Scientist: The target is an Rv3235 family protein from Leucobacter, possibly a single domain: MVNASRKLQGATENPPVPSLTHASMSKEGAHTAQQESQQTPSTLTIRTLALNAVEAVHGIRPLEQLSRYVTGEVFERLLLQRSLRRDRKAVYRDERRIVPLPGRIVSSMPHPGKIHAAVVMHTGERSFAVVLRLEKIESRWRATELAIL

The starting antibody Fv, numbered sequentially along each chain, is: VH: DVQLQESGPSLVKPSQTLSLTCSVTGDSITNNFWSWIRKFPGNRLEYMGYVYHDGRTRYNPSLKSRISITRDTSKNQYYLDLNSVTTEDTATYYCANRFGYYWGQGTLVTVSA VL: DIVLTQSPATLSVTPGNSVSLSCRASQSVIGLLHWYQQKSHESPRLLIKFADELVSGIPSRFSGSGSGTDFTLSINSVETEDFGMYFCQQLLGKPMTFGGGTKLEIK

Here is the predicted structure of the unmutated complex.
């Protein structure tokens, strides 16, 4: 289970400014659900989602664990990719298990409420990228695009 | 534990709209994909459609002109509306998540004059 | 629509014996196939996901195999609680579809 993702998802408050320095300015109560619901995911959360997607496609993690973090289209694509990979694995009798490890992440917010990210993934002998686009949908940041390159 | 419970009428007249509710407990409906499935007399199952957690729907083409699946996230419920029913819509209706891990107990709906 | 043909329609078996249930798809579903059990007056229960993955909590006497168009559910040493209907479901096509079912009954 991805602990970092869970810690950041569902956060509905902005970690901001004014509350502390001078609590006399008391806007913390007003930081409120709106601010939390607008918090962007951390780079750790994004890297963890990318890792979990790779793990799911390789059969290491139940794909169902991703359902709340991706759109339906992304989920269906991952499901197909997983099934095709299992079919190839059976044909070539590939028994190797991989242990993917996330590496560097590059992310940007080209528009408010939209994040583009690329996460490098390492499997010992090769590296590849996971490219994601995230948007807030139904009070949760979800991957609207996720490609394992 | 996630649990699903169907509710709604057990008898509907032809040409009316069949409306059912699925109440979900144990998790938010925004965390899964939710479906309606029906079982006809004679043990034939039909997948009616489902709704993604983003509100988009996928319907069985045979029902496309008559079916609507909607949600109310504040009540943690989702709904089936099937318009213009005939006696051939008599079936046991189930709510379930898309991947079949969670099912309601089913509710028999009879369409009869 | 992808048609799933289950055979036999009815299978009579003495408890303790093993059985195999067939599900054949009209076109490849590449392994996107689930197996369900449904006993009288109960809702369906997922047994096998994705052709061959046993669902947590399901007895290990159940297993699934196959890919493409031909799939098999096997029950090793049938127990009295195993009698009932068995359905396959494919998840690739639009719409998703079910097989017509196999009734497993006591001989």
């Amino acid at each position: 289970m991805v602990n970092a993702s869970r810690k950041l998802q569902g956060a509905t408050e902005n970690p901001p400014v004014p509350s502390l320095t001078h609590a006399s300015m008391s806007k913390e109560g007003a930081h409120t659900a709106q601010q939390e619901s607008q918090q962007t995911p951390s780079t750790l959360t994004i890297r963890t989602l990318a890792l979990n997607a790779v793990e799911a496609v390789h059969g290491i993690r139940p794909l169902e664990q991703l359902s709340r973090y991706v759109t339906g289209e992304v989920f269906e694509r991952l499901l197909l990719q997983r099934s095709l990979r299992r079919d190839r694995k059976a044909v070539y009798r590939d028994e190797r298990r991989i242990v993917p490890l996330p590496g560097r992440i590059v992310s940007s917010m080209p528009h408010p409420g939209k994040i583009h990210a690329a996460v490098v993934m390492h499997t010992g002998e090769r590296s590849f990228a996971v490219v994601l686009r995230l948007e807030k949908i139904e009070s949760r940041w979800r991957a609207t695009e996720l490609a394992i390159l | 534990d996630v649990q699903l419970q169907e509710s709604g009428p057990s008898l509907v007249k032809p040409s009316q709209t069949l409306s059912l509710t699925c109440s979900v407990t144990g998790d938010s409906i925004t965390n899964n994909f939710w479906s309606w499935i029906r079982k006809f007399p004679g043990n034939r199952l039909e997948y009616m459609g489902y709704v993604y957690h983003d509100g988009r729907t996928r319907y069985n083409p045979s029902l496309k002109s008559r079916i609507s699946i909607t949600r109310d996230t504040s009540k943690n419920q989702y709904y089936l509306d099937l318009n213009s029913v005939t006696t051939e819509d008599t079936a046991t209706y189930y709510c379930a998540n898309r991947f079949g891990y969670y099912w309601g107990q089913g509710t028999l709906v009879t369409v009869s004059a | 629509d992808i048609v799933l043909t289950q055979s036999p329609a009815t299978l009579s078996v003495t408890p303790g014996n093993s059985v195999s249930l067939s599900c054949r798809a009209s076109q490849s579903v590449i392994g996107l196939l689930h197996w369900y059990q449904q006993k009288s007056h109960e809702s369906p229960r997922l047994l096998i996901k994705f052709a061959d993955e046993l669902v947590s909590g399901i007895p290990s006497r159940f297993s699934g195999s196959g890919s493409g168009t031909d799939f098999t559910l096997s029950i090793n040493s049938v127990e009295t609680e195993d009698f009932g209907m068995y359905f396959c479901q494919q998840l690739l096509g639009k719409p998703m579809t079910f097989g017509g079912g196999t009734k497993l009954e006591i001989k």

Colleague: All structures and binding changes here are computed, not measured in a lab.

Scientist: The first step is F to D at position H:33, where H: means heavy chain, L: light chain, and no prefix the target. The ring rests on S67, G72 and F75. Would that help or hurt?

Colleague: Hurt badly, the prediction says. No reliable pose emerges, perhaps because a small charged group poorly replaces a ring against this uncharged patch.

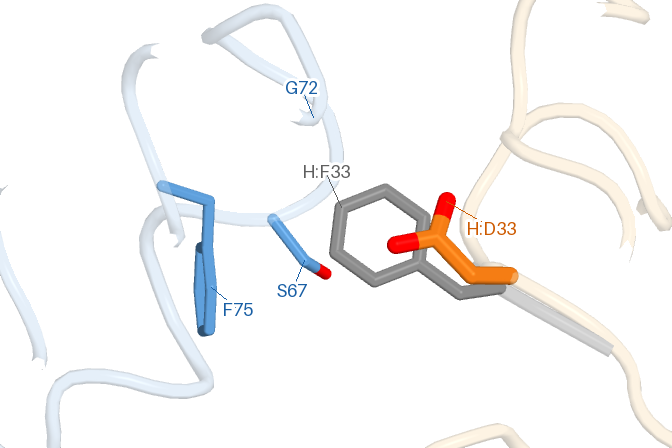
F to D at H:33 near S67, G72 and F75, overlaid on the earlier pose, with the old side chain gray, the new orange and the target blue. Each close-up shows one of several predicted models, with close polar atoms joined by dashes; the text follows the consensus of the predictions, so the two can differ.

Scientist: Take T to Q at H:30 and I to Y at L:30. The threonine's backbone hydrogen-bonds to R142, and the isoleucine touches S83 and L84. Is binding unaffected?

Colleague: Essentially, as modelled, so neither is kept. Glutamine adds hydrogen bonds to R140 and the E138 backbone, and tyrosine reaches L80. But the pose shifts and L:F50 and L:E53 lose their bonds to R86, possibly offsetting the gains.

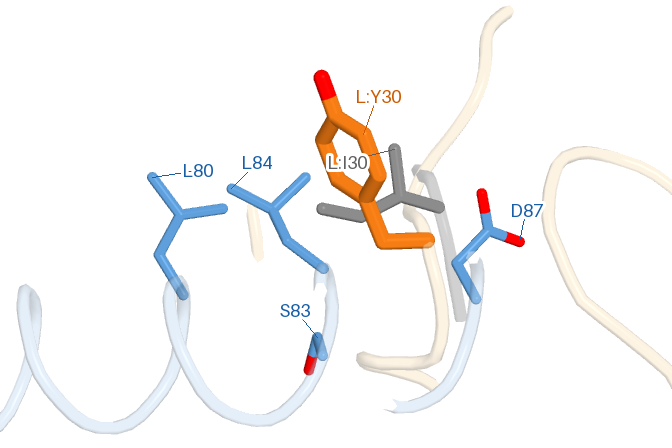
I to Y at L:30, with target L80, S83, L84 and D87.

Scientist: What affinity change is expected from F to Y at H:33, the ring on S67, G72 and F75?

Colleague: A predicted decrease, with no dependable pose, so phenylalanine stays. Even an added hydroxyl may be too bulky or polar here.

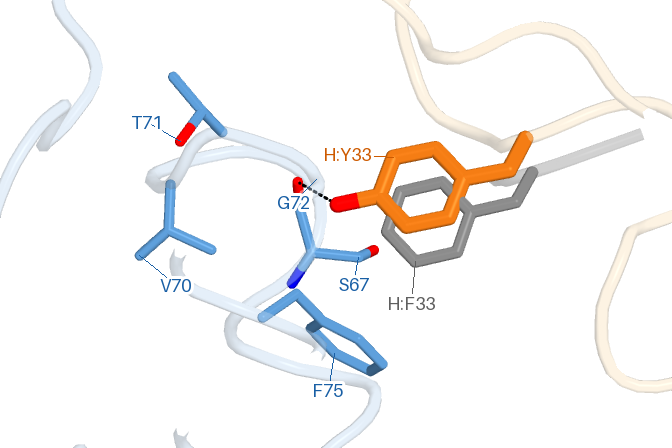
F to Y at H:33, with target S67, G72 and F75.

Scientist: Would Y to H at H:50 with R to Y at H:56 help or hurt? The old residues hydrogen-bond to E76 and form a salt bridge with E73, respectively.

Colleague: Neither, by prediction, and the running best stands. Histidine only grazes E76, and the new tyrosine finds no lasting contact. H:Y52 takes up a hydrogen bond to E76, which may compensate.

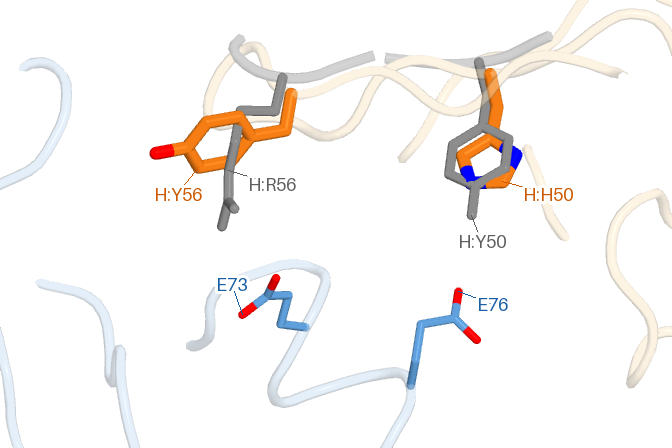
Y to H at H:50 and R to Y at H:56, with target E73 and E76.

Scientist: H:D54 only brushes T71, I137 and E138. Would D to E there leave binding unchanged?

Colleague: No, predicted binding rises, making this the running best. Glutamate lies against I137 and its backbone hydrogen-bonds to E138, although H:H53 loses contacts as the pose moves. The charge is the same, so the extra reach probably matters.

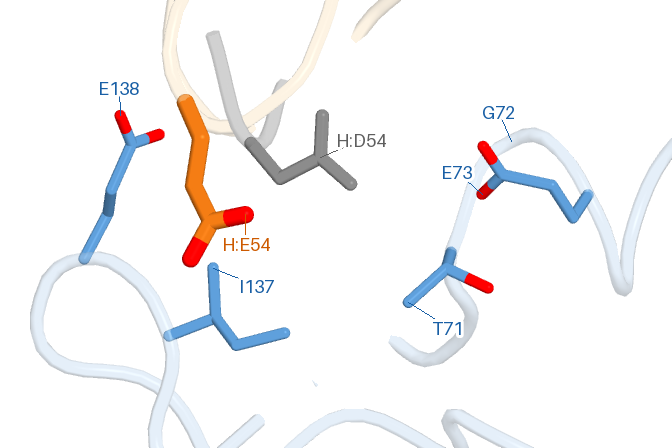
D to E at H:54, with target T71, I137 and E138.

Scientist: What should we expect from N to D at H:31 with F to Y at L:50? The asparagine touches R68 and hydrogen-bonds to R140. The phenylalanine contacts L79, with its backbone bonded to R86.

Colleague: An increase in predicted affinity, and both carry forward. Aspartate forms salt bridges with R140 and R142, suiting that basic strand surface. Tyrosine keeps the old contacts and hydrogen-bonds to E64, while H:Y101 loses its own bond there. Either mutation could be responsible.

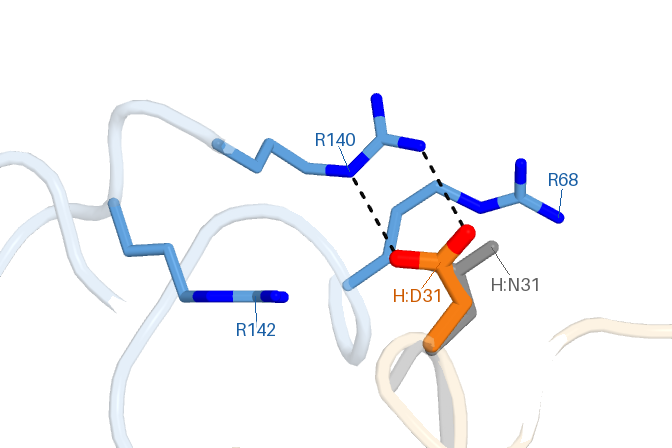
N to D at H:31, with target R68, R140 and R142 and the old binder overlaid on the new pose.

Scientist: Next come F to L at H:33, currently against G72 and F75, and L to R at L:32, against L79 and S83. Help or hurt?

Colleague: The model says they hurt greatly, and it finds no trustworthy pose. Both are dropped. Losing the ring or placing a charge beside nonpolar L79 could each be to blame.

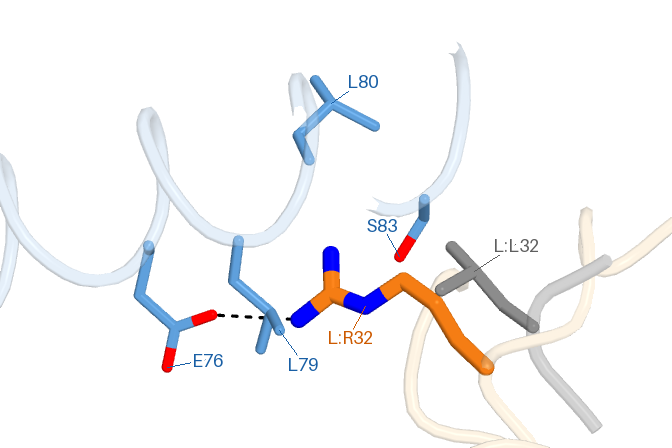
L to R at L:32, with target L79, L80 and S83.

Scientist: L:E53 makes salt bridges with R82 and R86. Is binding indifferent to E to Y there?

Colleague: No, it is predicted to drop, so glutamate remains. Tyrosine scarcely reaches R82, and both bridges vanish. These helix arginines seem to need a negative partner.

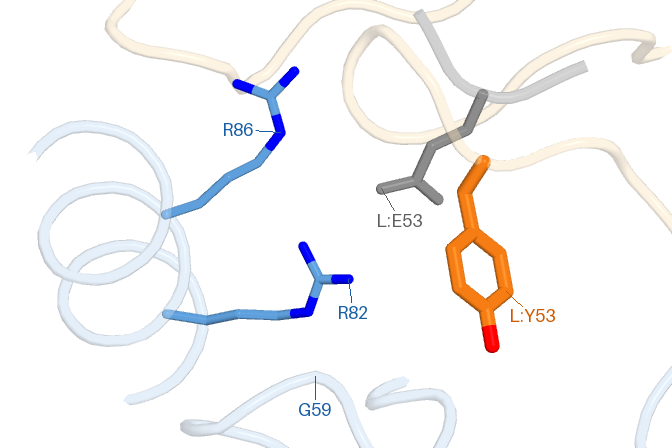
E to Y at L:53, with target R82 and R86.

Scientist: What is expected from reverting D to N at H:31 and E to D at H:54? H:D31 touches R68 and pairs with R140 and R142. H:E54 now contacts T71 and hydrogen-bonds to the G72 backbone.

Colleague: A decrease in computed affinity, so neither is kept. Asparagine trades the salt bridges for a hydrogen bond to R140, and the shorter aspartate sits near E73, where like charges may repel. Their effects can't be separated here.

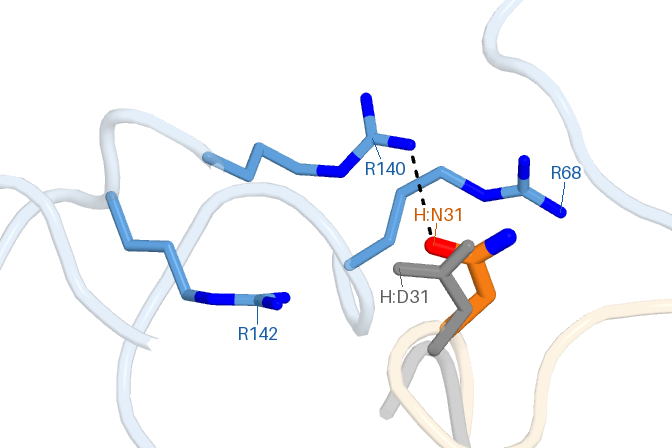
D to N at H:31, with target R68, R140 and R142.

Scientist: Would H to M at H:53 with Y to M at L:50 help or hurt? The histidine bonds to the S67 and V70 backbones and touches T71 and R142. The tyrosine contacts E64, L79 and R86.

Colleague: Neither, really, in the prediction, so the running best holds. H:M53 settles against S67, G72 and R142, while L:M50 retains only L79. New bonds elsewhere, including a salt bridge from H:D31 to R68, may balance the losses.

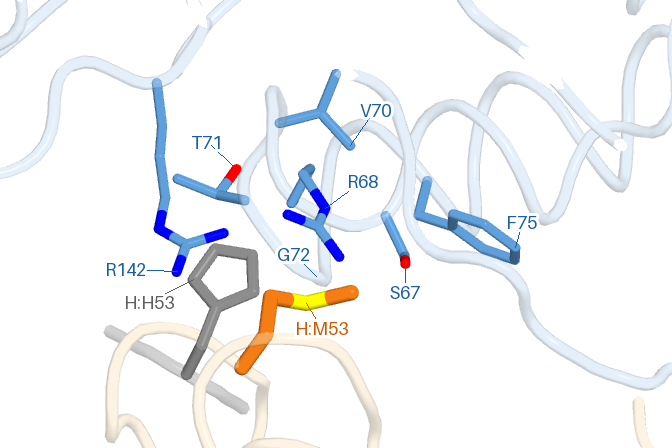
H to M at H:53, with target S67, G72 and R142.

Scientist: H:F99 sits against E64, S67 and F75. Would F to L leave binding as it is?

Colleague: Yes, predicted binding hardly moves, and the mutation isn't adopted. Leucine still covers E64 and F75, suggesting that nonpolar bulk suffices without a ring.

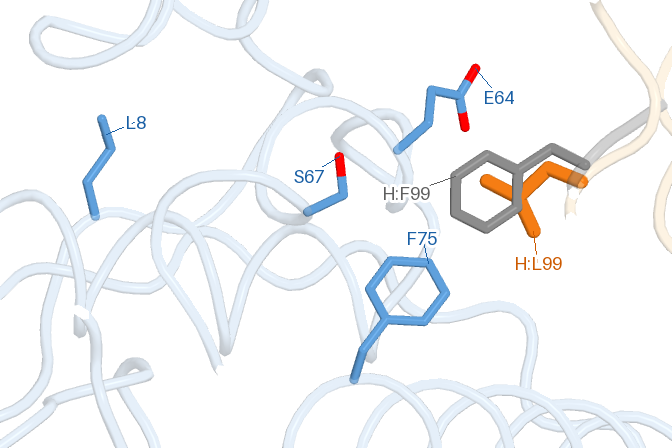
F to L at H:99, with target E64, S67 and F75.

Scientist: What affinity change would H to S at H:53 bring? That histidine contacts S67, V70, T71 and R142.

Colleague: A predicted increase, giving a new running best. Serine keeps the hydrogen bond to the S67 backbone and makes one to R142. The pose adjusts, with H:D31 gaining a backbone bond to S67 but losing its R142 bridge. A small polar residue may simply fit more easily.

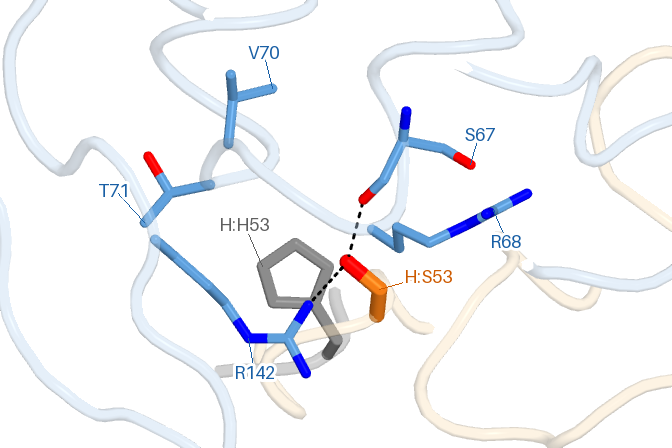
H to S at H:53, with target S67, V70, T71 and R142.

Scientist: H:E54 contacts T71 and I137 and bonds to the G72 backbone. Does E to N help or hurt?

Colleague: It hurts predicted binding sharply, so glutamate stays. Asparagine keeps only I137, and neighboring H:S53 loses its bonds to S67 and R142. Since aspartate also fared worse than glutamate, length likely counts, though charge may contribute.

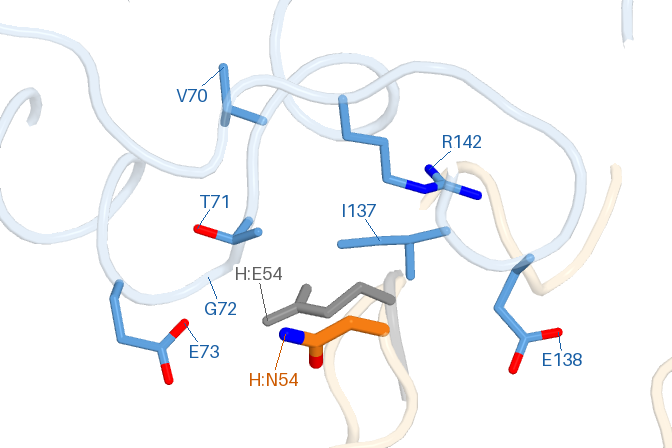
E to N at H:54, with target T71, G72 and I137.

Scientist: Consider Y to D at H:102, which has no stable target contact, and Y to S at L:50, which engages E64, L79 and R86. Is binding unaffected?

Colleague: No, modelled binding falls steeply, and both are discarded. Serine retains just the backbone bond to R86, and H:R98 loses its salt bridge to E76. Lost packing on L79 could matter, since methionine preserved it and was tolerated. H:D102 still makes no steady contact, but might disturb its loop.

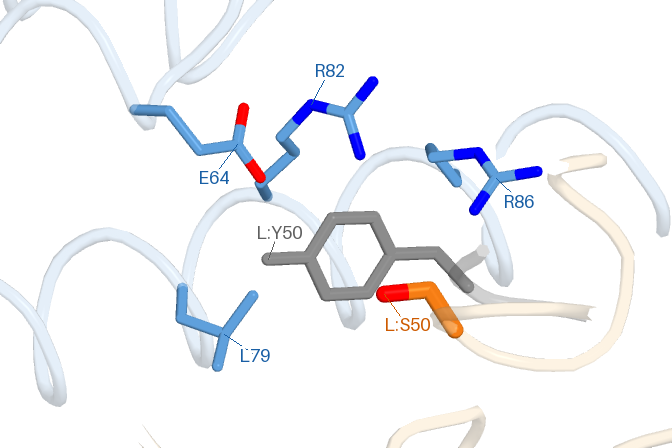
Y to S at L:50, with target E64, L79 and R86.

Scientist: What is expected from S to R at H:53, where serine hydrogen-bonds to R142 and the S67 backbone?

Colleague: A large predicted decrease, so serine stays. Arginine bonds to the S67 and V70 backbones but brings its positive charge close to R142. Repulsion plausibly outweighs those bonds.

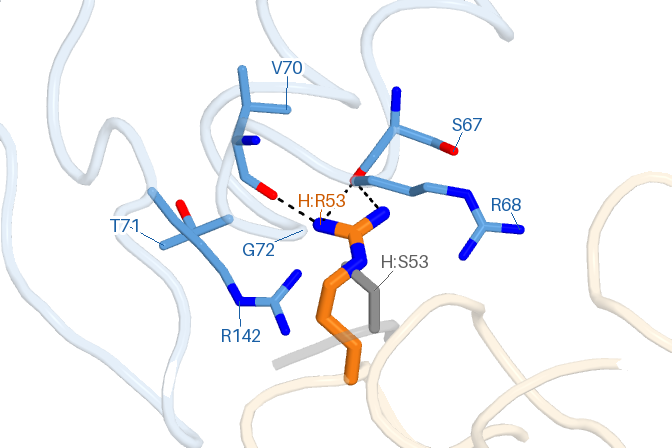
S to R at H:53, with target S67, V70 and R142.

Scientist: Which design is best overall?

Colleague: The one carrying H:D31, H:S53, H:E54 and L:Y50. It is predicted to bind far better than the start, with a confidently modelled interface: VH: DVQLQESGPSLVKPSQTLSLTCSVTGDSITDNFWSWIRKFPGNRLEYMGYVYSEGRTRYNPSLKSRISITRDTSKNQYYLDLNSVTTEDTATYYCANRFGYYWGQGTLVTVSA VL: DIVLTQSPATLSVTPGNSVSLSCRASQSVIGLLHWYQQKSHESPRLLIKYADELVSGIPSRFSGSGSGTDFTLSINSVETEDFGMYFCQQLLGKPMTFGGGTKLEIK

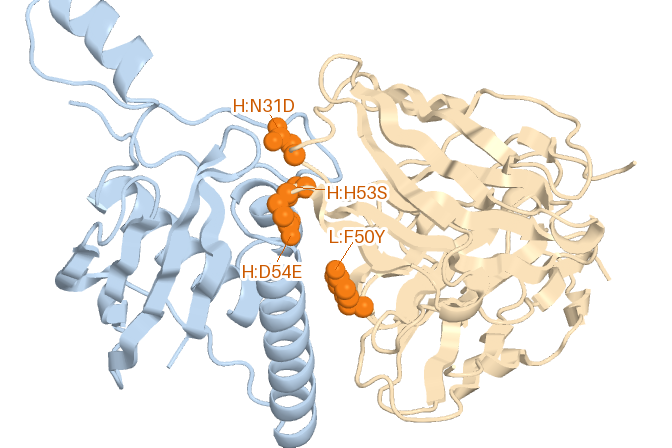
The final complex, with the target pale blue, the binder pale orange and side chains differing from the start as orange spheres.

Scientist: So what does this target want from a binder?

Colleague: The predictions favor nonpolar cover along its helices. That means phenylalanine at H:33 and phenylalanine or leucine at H:99 against F75, with leucine at L:32 and a sizable side chain such as tyrosine at L:50 against L79.

They favor acids facing its arginines: L:E53 at R82 and R86, and probably H:D31 at R140. Around the V70 and T71 loop, they prefer a small hydrogen-bonding serine at H:53 and glutamate's reach at H:54. Salt bridges from L:D52 to R86, H:R98 to E76 and H:R71 to E138 also feature, though those positions are untested.

They argue against replacing H:F33, even with tyrosine, shortening H:E54, removing the charge at L:53, or putting arginine at H:53 beside R142.